Engineer: What is the target?

Analyst: An HTH merR-type domain-containing protein from Rickettsia, possibly just one domain of it. The binder is a nanobody.

Engineer: Here is the target sequence: MTNNKLTNKYYSASEVIKHLNIALHQLRYLETKNPDLSNYKINNRKYYTANDIDLLQKSLNKDITSLSTARIDILLTNFHNLSLQIKNILAAFSMTRV

The starting nanobody: QVQLVESGGGLVQAGGSLRLSCAASESTISNYEVGWFRQAPGPEREFVATISPSGGSTYYRNSVKGRFTISRDNAKNTVYLQMNNMKPEDTAVYYCAAIDVDDYSGNDDYKYWGQGTQVTVSS

The two are predicted to dock like this:
């Protein structure tokens, strides 16, 4: 007889990816980053607690923030390079005007 | 049971494009995550791209990002891989594979595989 409390506390991988709006492959990636997950299985199928989902959500939010920060740094570098190119063009244009 | 059939492979010049299709039969794949994998001469199949059941989330191998696009049409029970700016290293047999998300065990254990379609990129 299965423990009803354990069954009532657990969510399927399908429910987790729908809630987090991610692909299953992403779920596996997030799990490698979160060793504190419960790792509960029934018939070799993985199930998740509410606490697991909260940990995964927090980990997902950190990844999104980190990627956004890296993207912003790339954009700032590109903007800086473009600004230097514009300055060089303007300087060259001024030198060719007599 | 889900049966998967790939199509759209062939010979293409470097820089060219191909579109692969993965048609499913016997069961709908709307509740399945579908992935594309490839195997060059050598022992290991490698991950290429995957798409969530709804199509709302995709994930790509770094070497194909920006060149390949996975998409799905659940009404047609079909998944696509658009391959642009192809390179000789993309030469491989391409397989589609499906997993019922509820069968997930913590590994990428796709249960249903197509027979593969050959893609050859000449330089």
């Amino acid at each position: 007889m299965t423990n009803n409390k354990l069954t009532n506390k657990y969510y399927s991988a399908s429910e987790v990816i729908k809630h987090l709006n991610i692909a299953l492959h992403q779920l596996r990636y997030l799990e490698t980053k979160n060793p504190d997950l419960s790792n509960y299985k029934i018939n070799n199928r993985k199930y998740y607690t509410a606490n697991d989902i909260d940990l995964l959500q927090k980990s997902l939010n950190k990844d999104i923030t980190s990627l956004s920060t890296a993207r912003i740094d790339i954009l700032l570098t590109n903007f800086h390079n473009l600004s230097l190119q514009i300055k060089n063009i303007l300087a060259a244009f001024s030198m060719t005007r007599v | 049971q889900v049966q998967l059939v790939e199509s759209g492979g062939g010979l293409v010049q470097a820089g060219g494009s191909l579109r692969l299709s993965c048609a499913a039969s016997e069961s709908t794949i709307s509740n399945y995550e579908v992935g594309w994998f490839r195997q060059a001469p050598g022992p290991e199949r490698e991950f290429v791209a995957t798409i969530s059941p709804s199509g709302g989330s995709t994930y790509y191998r770094n070497s194909v990002k920006g060149r390949f696009t996975i998409s799905r049409d659940n009404a047609k029970n079909t998944v696509y891989l658009q391959m642009n700016n192809m390179k000789p290293e993309d030469t491989a047999v391409y397989y589609c594979a499906a997993i019922d998300v509820d069968d997930y065990s913590g590994n990428d254990d796709y249960k249903y595989w197509g027979q593969g379609t050959q893609v050859t990129v000449s330089s």

Where does it sit?

Analyst: On a largely helical patch spanning target A13 to E31, plus strand and loop residues between K41 and Y48. Numbering is sequential along each chain, not an antibody scheme. All structures and effects on binding are computational predictions, not measurements. Each variant is compared with the parent, the best design so far.

Engineer: What about S52T/D102S/Y104R/D108Y, across CDR2 and CDR3?

Analyst: It is predicted to diminish binding sharply, with no reliable pose. In the parent, S52 rests on target A23, D102 hydrogen-bonds to target S12 and S14, and D108 to target H25. Y104 lies against target A13, L24, L27, R28 and K46 and hydrogen-bonds to E31. Replacing that ring with a positive charge among basic residues is a plausible cause, though not an isolated one.

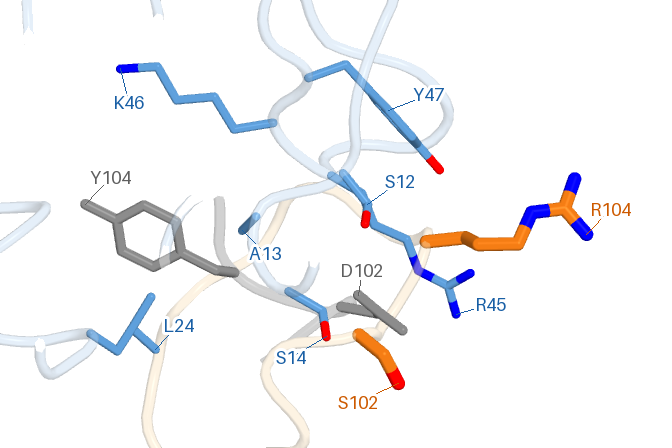
Y104R and D102S on the parent's pose near target S12, S14, L24 and K46, with old side chains gray, new ones orange and target residues blue. The close-ups each come from a single predicted structure, whose polar contacts are dashed; the text counts only contacts that most of the models share.

Engineer: And V101I/G106E, both in CDR3?

Analyst: A large predicted loss, without a dependable pose. V101 nestles among target A13, S14, I17 and L24, where an extra carbon may not fit. G106 only grazes target R28, E31 and K46, but the loop may need glycine's flexibility. The parent stays.

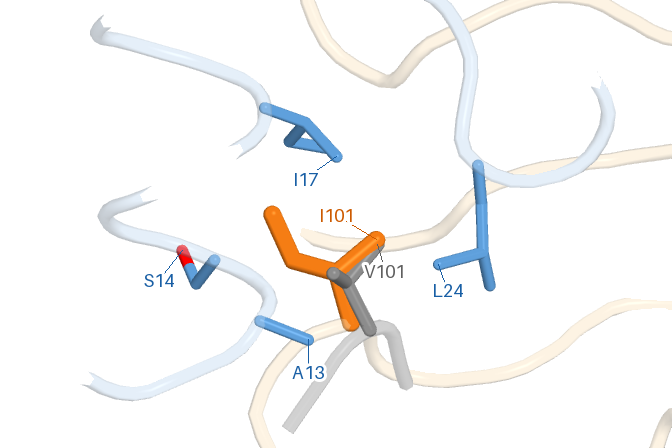
V101I on the parent's pose, with target A13, S14, I17 and L24.

Engineer: How does T50H/S57L fare in CDR2?

Analyst: It is expected to reduce affinity greatly, and its placement is uncertain. T50 sits against target H25, while S57 touches target I22 and A23 and hydrogen-bonds to the N21 backbone. Both replacements are bulkier, and leucine has no hydroxyl, so crowding or the missing bond could contribute.

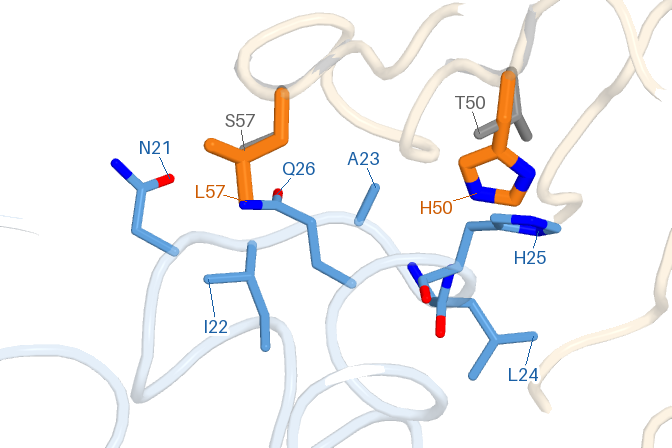
S57L and T50H on the parent's pose, beside target N21 through Q26.

Engineer: What happens with S57D/Y59W/I99K/D108K?

Analyst: It is far inferior by the score, with no trustworthy pose. Y59 and D108 both meet target H25, and I99 covers target L24. Lysine against that leucine looks costly, as does a positive charge near target R28, but the substitutions cannot be separated.

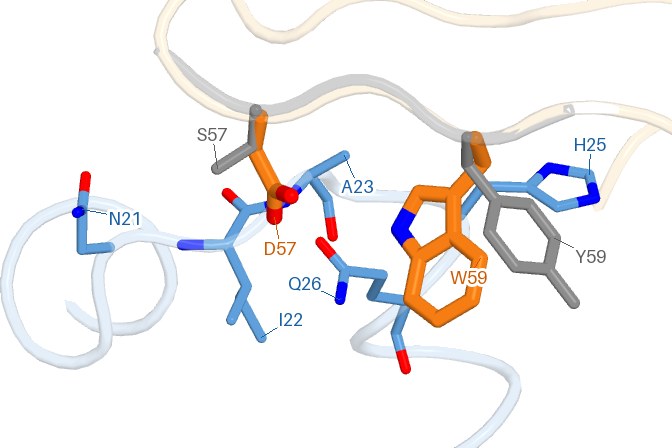
S57D and Y59W on the parent's pose, near target N21, A23 and H25.

Engineer: Then T50P/S57T/I99F/D103E?

Analyst: Predicted binding is about unchanged, so the parent stays. P50 touches target A23 as well as H25, and F99 still covers L24. T57 has no consistent contact, and E103 gives up the salt bridge D103 makes with target R45. P53 leaves target I17, V101 leaves A13, and D108 loses its bond to H25. These contacts may be dispensable, or the new packing may compensate.

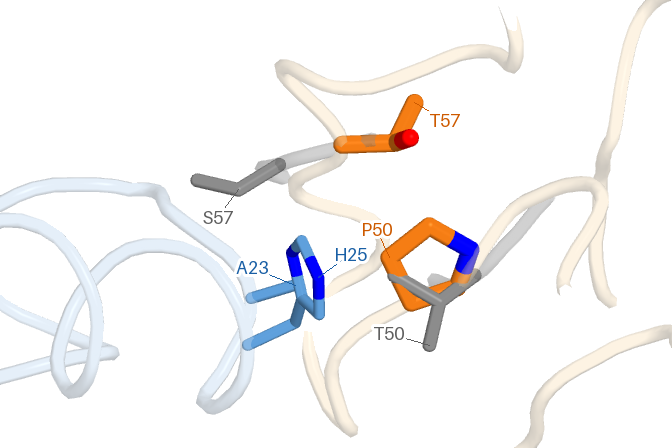
S57T and T50P near target A23 and H25, with the parent overlaid on the variant's pose.

Engineer: What of N31S/Y59Q/I99Q/V101L, spanning all three CDRs?

Analyst: A steep predicted loss, and no convincing pose. N31 merely brushes target S14. The glutamines replace an aromatic ring at target H25 and a hydrocarbon at L24, while leucine enlarges position 101. The variant probably disrupts nonpolar packing in several places.

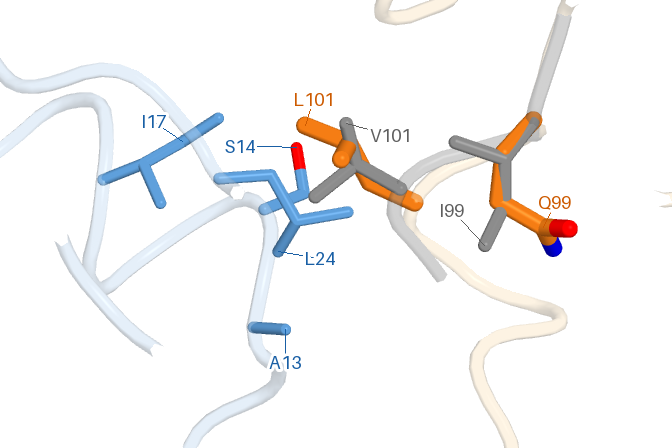
V101L and I99Q on the parent's pose, with target A13, S14, I17 and L24.

Engineer: And Y59F/D103T?

Analyst: It is predicted to boost binding and becomes the parent. Y59 touches only target H25, whereas F59 also reaches Q26 and Y29, perhaps because the ring settles closer without its hydroxyl. T103 gives up the salt bridge to target R45, P53 leaves I17, and S57 leaves A23. The wider aromatic contact is the likelier benefit, though it is not isolated.

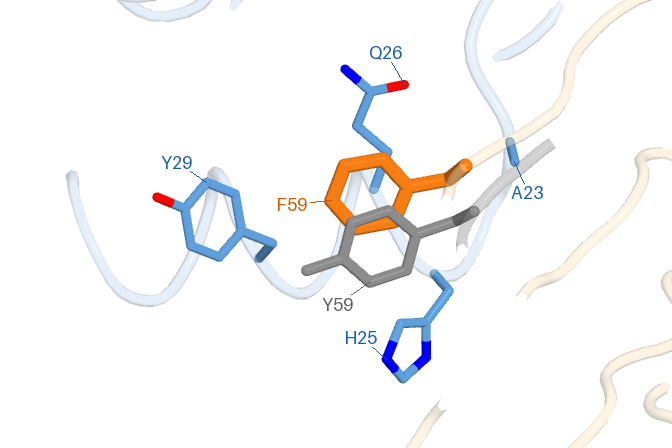
Y59F with target A23, H25, Q26 and Y29.

Engineer: What does T50P/S105N do on that parent?

Analyst: It is level by the score and is not kept. P50 again adds target A23. N105, like serine, rests on target N44 and bonds to K41 through its backbone, which either residue can supply. Y104 gains target L27 while F59 loses Y29, possibly an even trade.

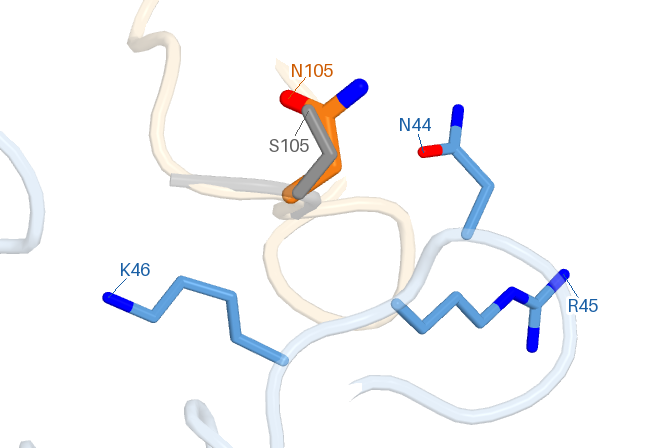
S105N beside target N44, R45 and K46.

Engineer: And T50P/T103E/S105N/D108V?

Analyst: This is expected to enhance affinity, and it is the new parent. D108 has a hydrogen bond to target H25 and a salt bridge to R28; V108 instead lies against L24 and H25. P50 and N105 behave as before, and E103 hardly reaches target R45. P53 regains target I17 and Y104 gains L27, while S57 lets go of N21 and I22. Since T50P/S105N alone is neutral, the other pair seems necessary, most plausibly because valine extends the nonpolar cover over L24.

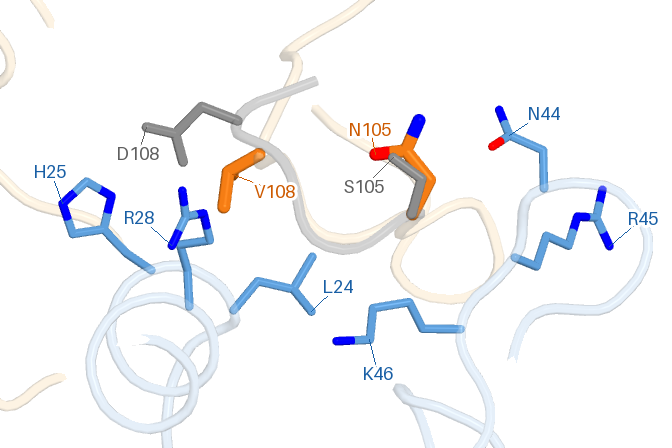
D108V and S105N with target L24, H25, R28 and N44.

Engineer: How about P50I/T58L in CDR2?

Analyst: A predicted loss, so neither is carried forward. I50 keeps target H25 but loses A23, and L58 lacks even threonine's faint touch on Q26. The pose moves: F59 picks up target A23 and V101 picks up A13, but E33 leaves A23 and framework F47 leaves H25. Proline's compact ring may seat this surface better.

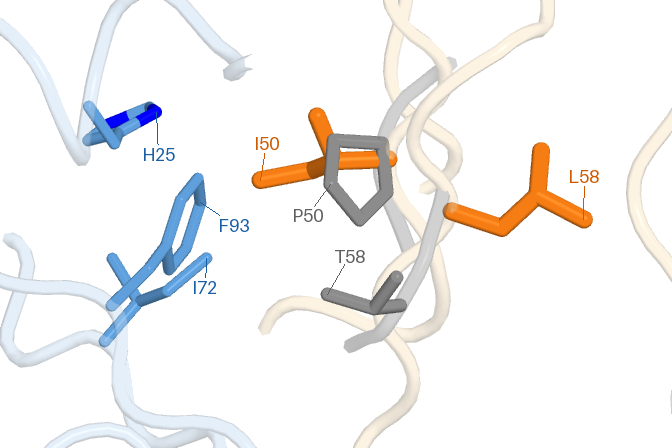
P50I and T58L with target H25, I72 and F93, the parent overlaid on the variant's pose.

Engineer: What about V101Y/G106E?

Analyst: It is predicted to diminish binding severely, leaving no reliable pose. Tyrosine is much larger than the valine lying against target S14, I17 and L24. In this parent, G106 also hydrogen-bonds through its backbone to target R28, and a side chain could disturb that geometry. Either substitution could be responsible.

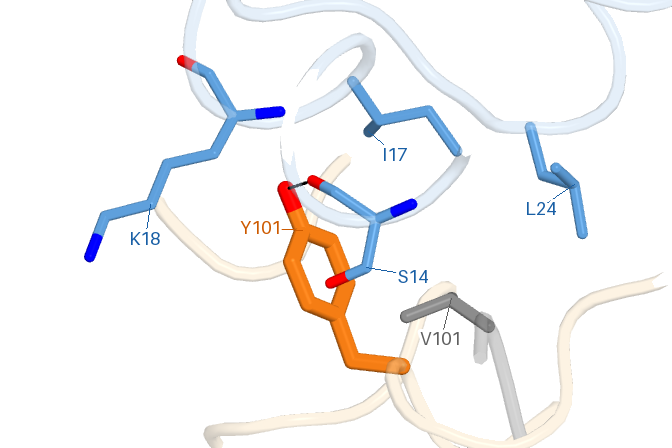
V101Y with target S14, I17, K18 and L24.

Engineer: And N31T/E33R/S57R/D102S?

Analyst: Far inferior by the score, with the pose unresolved. N31, S57 and D102 are now marginal contacts. E33, in CDR1, rests on target A23 and L24 and hydrogen-bonds to the backbone of L24 and H25. Arginine cannot accept hydrogen bonds as a carboxylate does, making E33R the leading suspect.

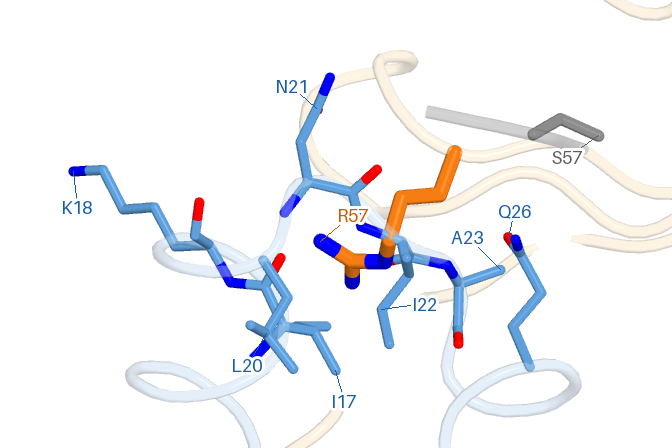
S57R on the parent's pose, near target N21, I22, A23 and Q26.

Engineer: What comes of T58N/D102R?

Analyst: A predicted gain, and it becomes the parent. N58, like threonine, only skims target Q26. D102 brushes target S12, S14 and R45, and R102 brushes the latter two. The pose shifts and P53 leaves target I17. These contacts do not explain the gain.

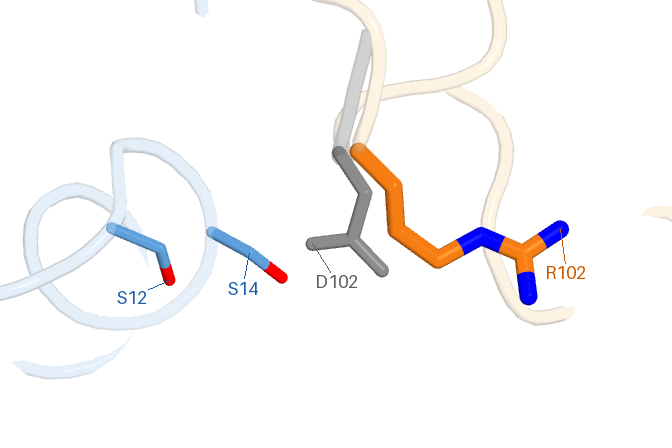
D102R beside target S12 and S14.

Engineer: Then G55D/F59Y/I99L/E103L?

Analyst: It is expected to reduce affinity, so the parent stands. D55 remains marginal at target N21, L99 keeps L24, and L103 now leans on R45. However, Y59 loses target Y29 and V108 loses L24. The result agrees with a preference for phenylalanine at 59, without proving it.

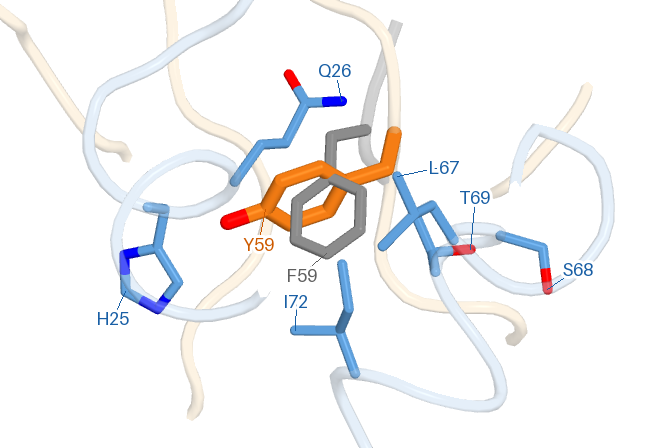
F59Y near target H25 and Q26, with the parent overlaid on the variant's pose.

Engineer: How does S52R/F59L do?

Analyst: A large predicted loss, and it is not kept. Where serine touches only target A23, R52 also reaches I22 and hydrogen-bonds to N21. But the pose shifts, and L59 retains only target Q26, losing H25 and Y29. The added contacts apparently cannot offset the missing ring or the displacement.

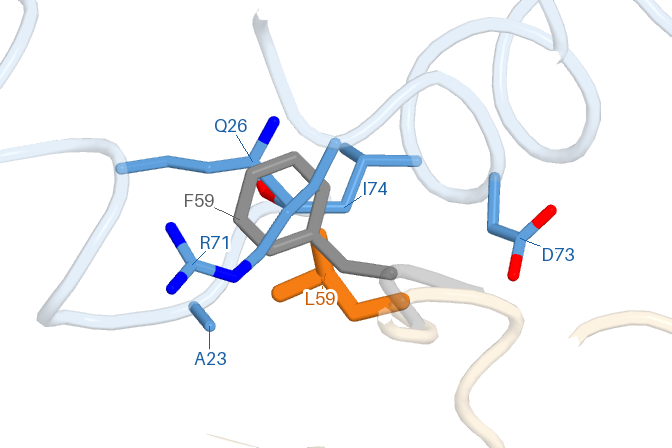
F59L near target A23 and Q26, with the parent overlaid on the variant's pose.

Engineer: And E33V/N107K?

Analyst: It is predicted to diminish binding heavily, with no credible pose. Valine cannot make E33's hydrogen bonds to the backbone of target L24 and H25. N107 only grazes target R28, though lysine there could be repelled. Both E33 replacements fare badly, each alongside other substitutions.

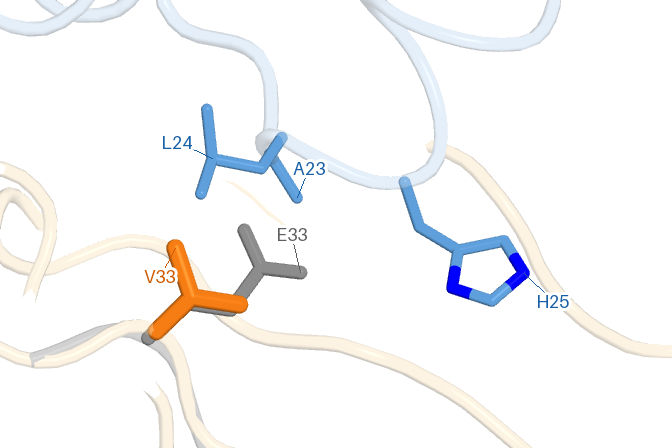
E33V on the parent's pose, with target A23, L24 and H25.

Engineer: Which design is best overall?

Analyst: The T58N/D102R variant, which differs from the start by T50P/T58N/Y59F/D102R/D103E/S105N/D108V. It is far superior to the start by the score, with moderate confidence in the predicted interface.

Its sequence is: QVQLVESGGGLVQAGGSLRLSCAASESTISNYEVGWFRQAPGPEREFVAPISPSGGSNFYRNSVKGRFTISRDNAKNTVYLQMNNMKPEDTAVYYCAAIDVREYNGNVDYKYWGQGTQVTVSS

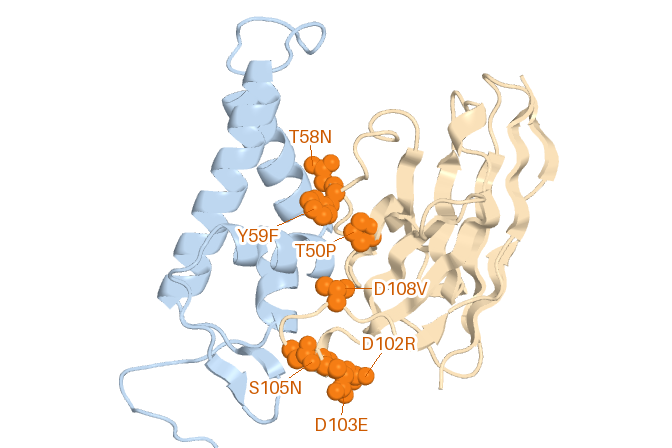
The whole final complex, with the target pale blue, the binder pale orange and side chains that differ from the start as orange spheres.

Engineer: What does this target want from a binder?

Analyst: The predictions favor close, mostly nonpolar cover of target A23, L24 and H25. On the binder, that means F47, P50, a small S52, hydrophobic residues at 99 and 108, and phenylalanine at 59 reaching toward target Y29. E33 supplies hydrogen bonds to the target backbone. In CDR3, they favor compact V101 against target I17, aromatic Y104 bonding to target E31 and K46, and glycine at 106. Positions 102, 103 and 105 allow more variety, and the salt bridges from D103 and D108 appear expendable.

The predictions argue against enlarging 52 or 101, putting polar side chains at 99, removing the ring at 59, or replacing E33, Y104 or G106. Each warning is an inference from substitutions made in combination.